# Tuning a minibinder against a Pseudomonas HEAT repeat protein

The target is a HEAT repeat domain-containing protein from an unclassified Pseudomonas, and the sequence used may be just one domain of it. The binding site is a mostly helical surface bordered by loops, mixing hydrophobic side chains with polar and charged ones.

Target sequence: MTSNLEQKVTSAIHAFCEAAIEKGTFASPAKKDHQLHKIMSTAVNELRTFGSYGLSALKDIMQHESPYVRIWAATEMLTNGDETAKAVLISLAAEEGLLGASAKAVLNEHVKGRLRSPFSVSKT

Starting binder, 64 residues: MSEEELKEFRKELKELIDEVAKEYGDKEGLETYVYNILYMILGNLDSRKEMIEAIKEYLEEILA

All structures and outcomes here come from computation, and none has been measured.

The starting binder meets the target mainly through helix 2. Its T32, Y33, I37 and M40 rest against target F26, L98, A105 and V106, respectively, while its N36 and Y39 hydrogen-bond to target K23 and H34. Binder Y24 in helix 1, and Y58 and I62 in helix 3, add to the interface.

Each mutant carries one substitution in the binder and is compared with the incumbent, the best design so far.

## 1. L30->Y

L30->Y is strongly disfavored by the calculation. Binder L30, in helix 2, only grazes target L98, and with tyrosine there the complex cannot be modelled reliably. So light a contact hardly explains so large a penalty, though the bulkier, more polar ring may not fit the space leucine occupies. The starting design remains the incumbent.

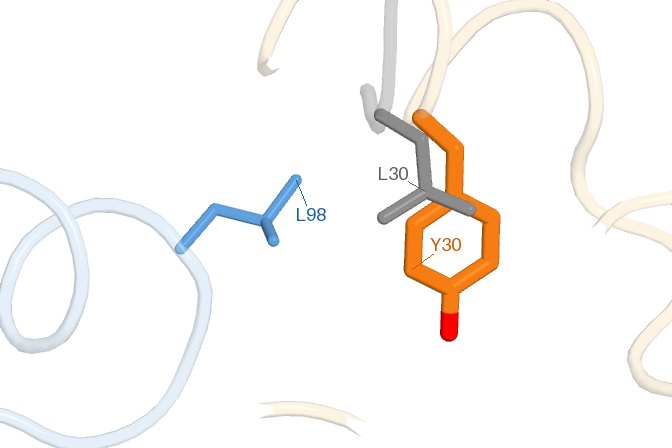
L30->Y near target L98, with the old side chain in gray, the new one in orange and target residues in blue. The close-ups each come from a single predicted structure, whose polar contacts are dashed; the discussion ignores those that don't recur across predictions.

## 2. N36->Q

The N36->Q mutant is predicted to bind worse. Binder N36, in helix 2, hydrogen-bonds to target K23 and lies against target W72. Glutamine keeps the W72 contact and reaches target F26, but loses the hydrogen bond. Both side chains end in an amide, so the extra methylene probably carries that group out of position. N36 stays.

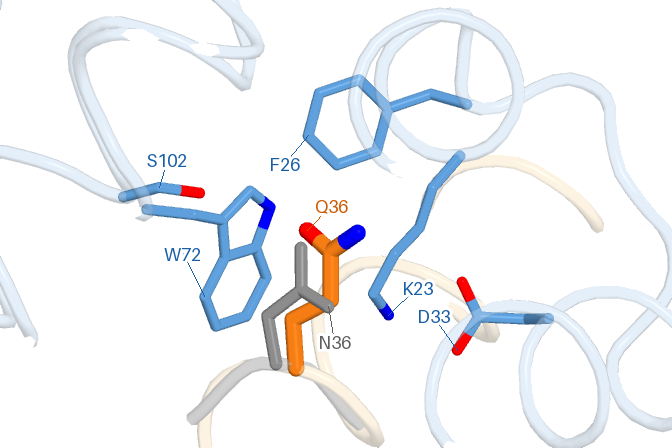
N36->Q among target K23, F26, D33, W72 and S102.

## 3. Y33->N

For Y33->N, the predicted effect is large and negative. The ring of binder Y33, in helix 2, covers target L98, A101 and S102, and the mutant has no dependable binding mode. Small residues such as alanine and serine leave room for a broad ring to settle, and a short, polar asparagine presumably cannot fill that space. The tyrosine is retained.

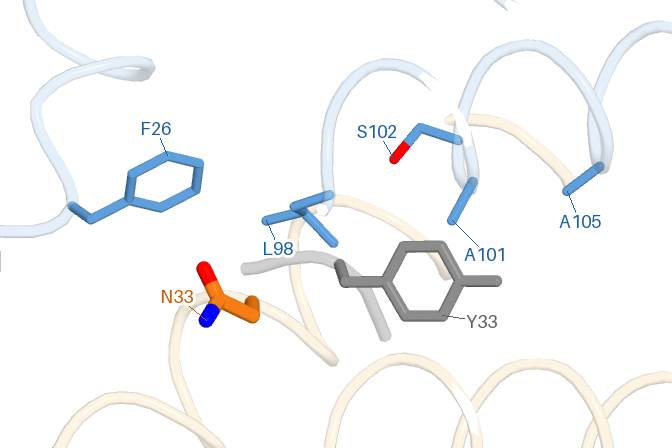
Y33->N with target F26, L98, A101, S102 and A105.

## 4. L42->M

L42->M is predicted to improve binding. Neither leucine nor methionine at this helix 2 position keeps a consistent contact with the target. Elsewhere, however, a backbone hydrogen bond appears between binder G29 and target F26. The benefit is probably indirect, with the flexible methionine perhaps adjusting how the helix sits. This mutant becomes the incumbent, and M42 is carried forward.

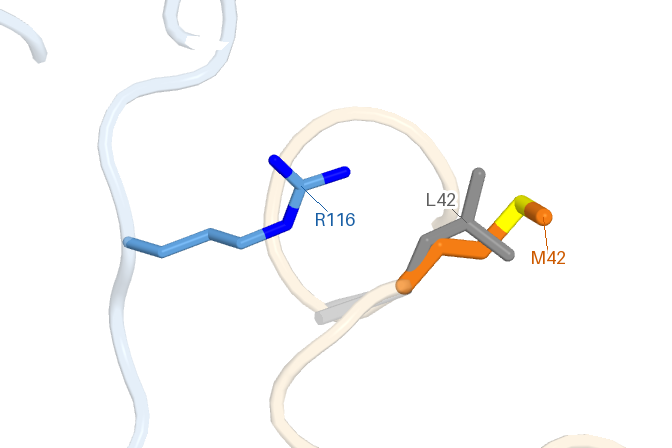
L42->M, shown with target R116.

## 5. L38->A

The calculation strongly disfavors L38->A. Position 38, in helix 2, has no lasting target contact in either form, yet the binder moves on the target. Binder Y24 leaves target L98, binder Y33 leaves target S102, and the backbone bond from binder G29 to target F26 breaks.

In the new arrangement, binder R10 meets target H34, binder I37 meets target S102, and binder T32 hydrogen-bonds to the backbone of target S28. These gains evidently do not compensate. Leucine may support the binder's own fold, where alanine would leave a cavity. L38 is kept.

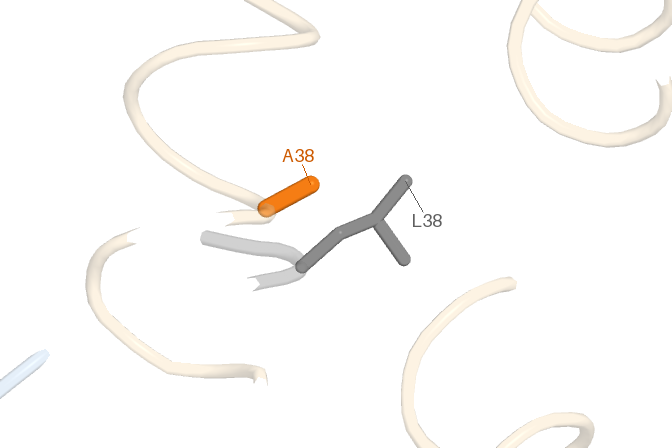
L38->A, with no target residue close enough to draw.

## 6. L30->I

With L30->I, the binder is predicted to bind worse. Isoleucine brushes target L98 just as leucine does. Elsewhere, binder E28 gains contact with target A27, while binder L45 loses its contact with target R114.

Isoleucine matches leucine in size but branches nearer the backbone. Taken with the tyrosine result, this suggests that the position depends on leucine's particular shape. The incumbent stands.

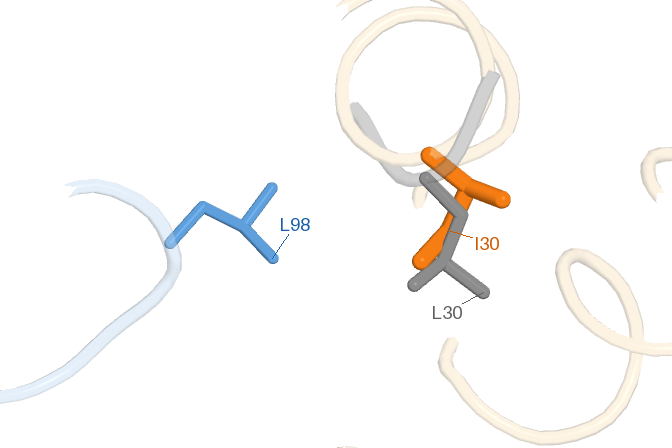
L30->I beside target L98.

## 7. G43->Y

G43->Y is predicted to impair binding. Binder G43, in helix 2, has marginal contact with target R116, and tyrosine merely skims target S120 instead. The backbone bond between binder G29 and target F26 also disappears. The large ring finds no surface to cover and may nudge the helix out of place. Glycine stays.

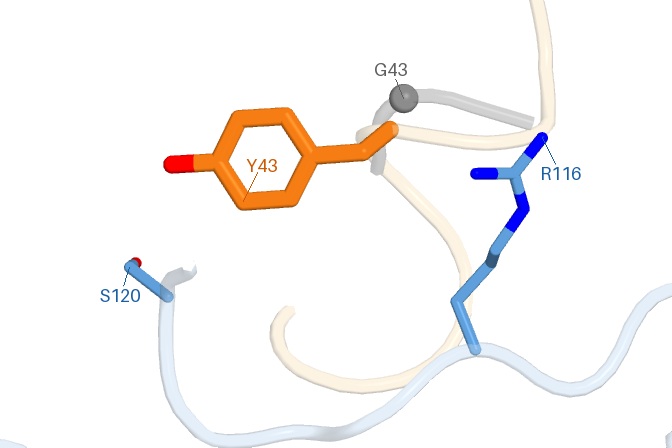
G43->Y near target R116 and S120.

## 8. I37->V

The predicted effect of I37->V is negative. Binder I37, in helix 2, sits snugly against target A105, which valine only just reaches. Because alanine protrudes so little, the binder has to supply the bulk, and losing a single methyl group appears to loosen the fit. The substitution is dropped.

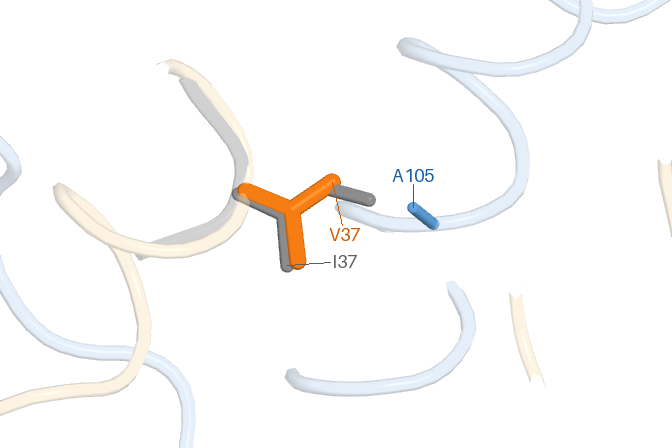
I37->V facing target A105.

## 9. E31->G

The E31->G mutant is predicted to bind much worse. Binder E31 makes only glancing contact with target A30, but the glycine version cannot be placed on the target with confidence. The contacts do not account for this. Glycine's flexible backbone tends to destabilize helices, so it may weaken the start of helix 2. E31 remains.

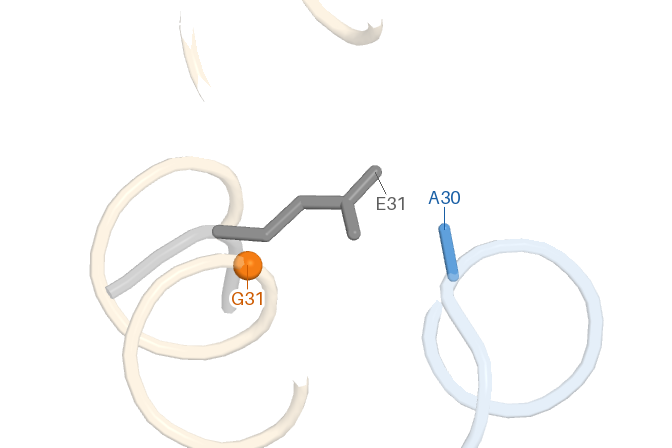
E31->G near target A30.

## 10. Y35->R

Y35->R is favored by the calculation. Binder Y35, in helix 2, has no persistent partner on the target. Arginine lies along target A30, D33 and H34 and forms a salt bridge with that aspartate. Its long chain and positively charged tip seem well suited to reaching an acidic group that tyrosine leaves unused.

The backbone bond between binder G29 and target F26 is lost, so that bond is not required for a favorable prediction. This mutant is the new incumbent, carrying R35 along with M42.

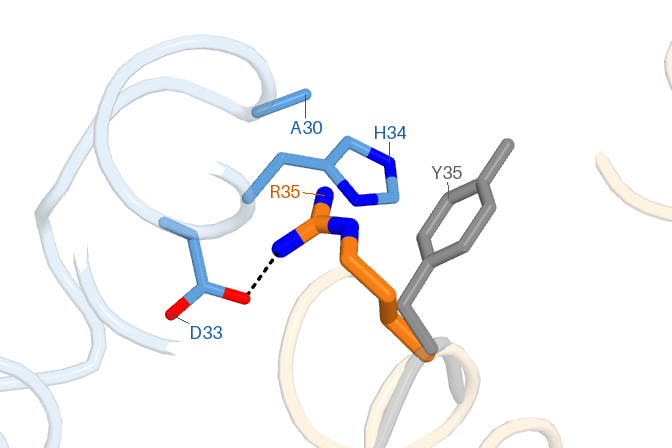
Y35->R with target A30, D33 and H34.

## 11. L16->F

L16->F is disfavored by the calculation. Neither residue at this helix 1 position engages the target consistently, so the interface offers no explanation. The larger, rigid ring might crowd the packing between the binder's own helices. Leucine is retained.

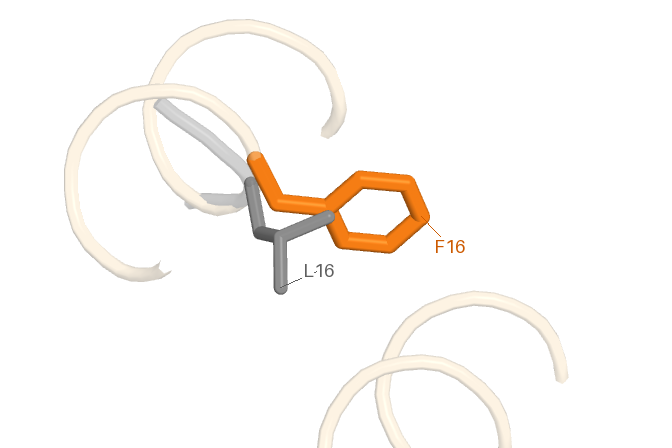
L16->F, with no target residue near enough to show.

## 12. N36->Y

N36->Y is predicted to impair binding. Tyrosine gives up asparagine's hydrogen bond to target K23. It keeps contact with target W72, extends to target I71, S102 and V106, and hydrogen-bonds to target T75. Nearby, binder M40 takes over from binder I37 against target A105.

A broader set of contacts is therefore no guarantee of a better prediction. Glutamine and tyrosine are both longer than asparagine and both lose the K23 bond, which suggests that a compact polar group fits best. N36 stays.

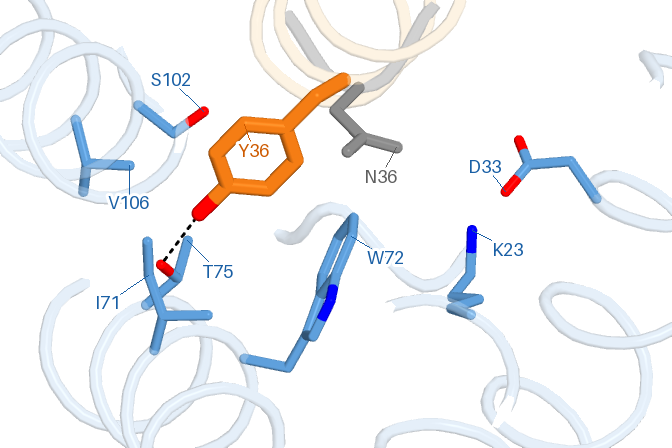
N36->Y among target K23, D33, I71, W72, T75, S102 and V106.

## 13. M40->L

M40->L leaves predicted binding about the same. Binder M40, in helix 2, nestles against target V106 and L115 and forms a backbone hydrogen bond with target R116. Leucine keeps the hydrophobic contacts and adds target P118, but the backbone bond goes. Meanwhile, binder Y58 gains a hydrogen bond to the backbone of target A105.

These changes seem to balance, as is plausible for hydrophobic side chains of similar size. The incumbent keeps M40.

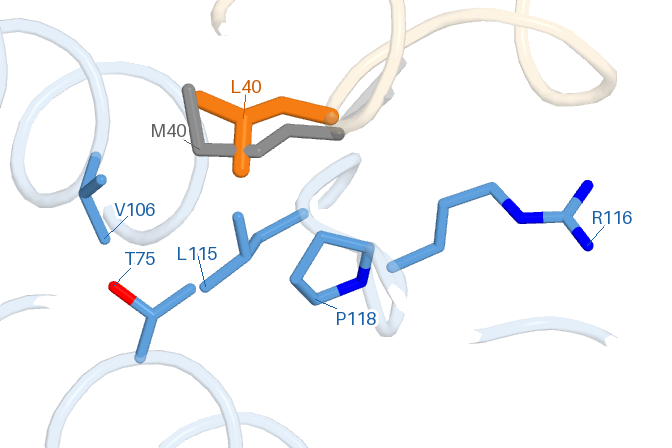
M40->L with target T75, V106, L115, R116 and P118.

## 14. E8->D

The predicted effect of E8->D is essentially neutral. This helix 1 position has no regular contact with the target before or after. Shortening the side chain while preserving its charge apparently matters little here, and the substitution is not carried forward.

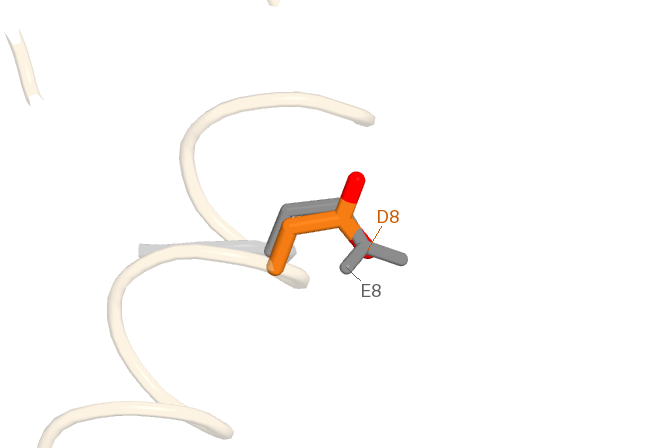
E8->D, with no target residue within drawing range.

## 15. T32->N

The T32->N mutant is predicted to bind about as well as the incumbent. Binder T32, in helix 2, leans on target F26. Asparagine keeps that contact and hydrogen-bonds to the backbone of target F26 and S28, while binder E28 comes against target A27.

An amide suits the exposed backbone of a loop, but such groups also bond well to water, which may explain the lack of a net gain. T32 is kept.

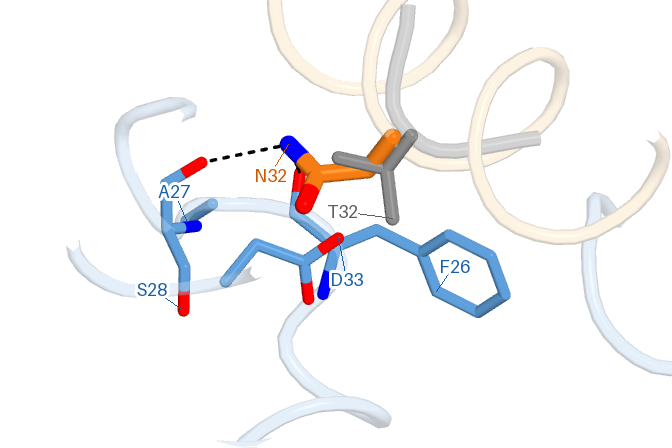
T32->N beside target F26, A27, S28 and D33.

## 16. Y58->T

Y58->T is predicted to impair binding severely. Binder Y58, in helix 3, lies across target A105 and E109 and hydrogen-bonds to target N108 and E109. With threonine, no trustworthy model of the complex emerges. Threonine also has a hydroxyl, but it probably lacks both the reach to make those bonds and the surface to replace the ring. The incumbent is unchanged.

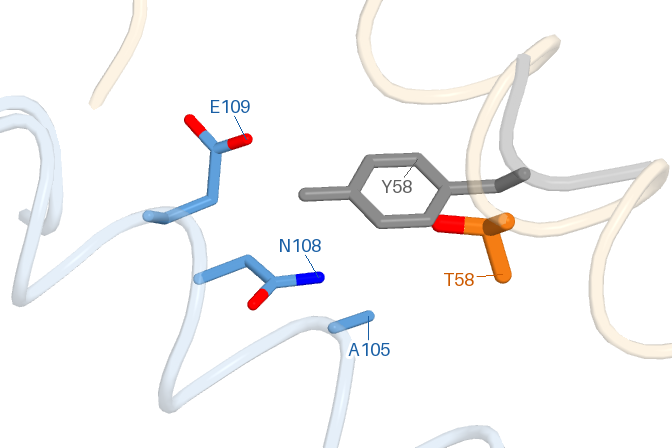
Y58->T facing target A105, N108 and E109.

## 17. L45->E

The calculation strongly disfavors L45->E. Binder L45, in the loop after helix 2, rests against target R114. Glutamate might seem a natural partner for arginine, yet it holds no target contact, and the binder changes position.

Binder Y33 loses target A101 and S102, and binder N36 loses target W72. Helix 1 moves in, with binder F9 against target E109. Binder E12 forms a salt bridge with target K112 but also sits close to the like-charged E109. Leucine's hydrophobic contact may help hold the original arrangement, so L45 stays.

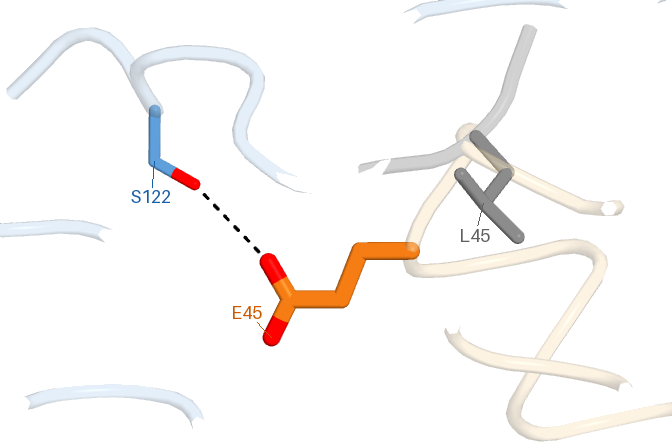
L45->E with target S122, the old binder being superimposed on the new pose.

## The final design

The best design combines L42->M and Y35->R. It is predicted to bind far better than the starting binder, and its interface is modelled with confidence.

Final sequence: MSEEELKEFRKELKELIDEVAKEYGDKEGLETYVRNILYMIMGNLDSRKEMIEAIKEYLEEILA

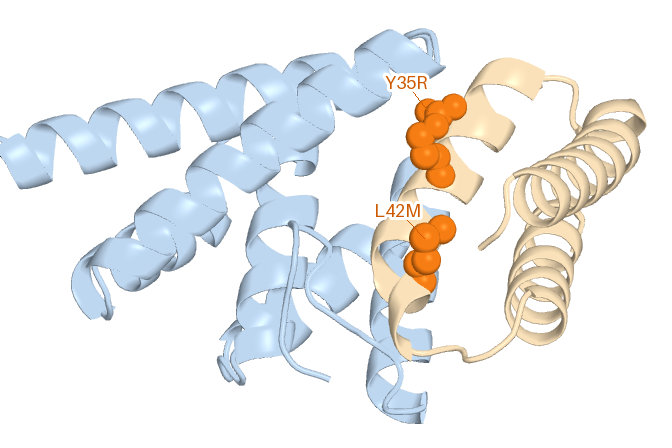
The whole final complex, with the target in pale blue, the binder in pale orange and the side chains that differ from the start as orange spheres.

## What this target wants from a binder

The predictions favor an interface built around helix 2 and braced by helix 3. Binder positions 33 and 58 call for large rings, one covering target L98, A101 and S102, the other spanning target A105 and E109 with a hydroxyl for hydrogen bonding. Binder position 37 needs enough hydrophobic bulk to reach target A105. Methionine or leucine serves at binder position 40, against target V106 and L115, and leucine is preferred at 45, against target R114.

Among polar contacts, the calculation favors binder R35 paired with target D33, and the compact binder N36 bonded to target K23. Binder position 32 accepts threonine or asparagine. Binder Y24, Y39, I41, N44, E57 and I62 also contact the target in the final model, but their preferences are untested.

Positions with little or no target contact matter too. The predictions favor methionine at binder position 42 and keeping L16, L30, E31, L38 and G43. They argue against shrinking the side chains that carry the interface, enlarging position 36, putting glycine at 31 or placing an acidic residue at 45.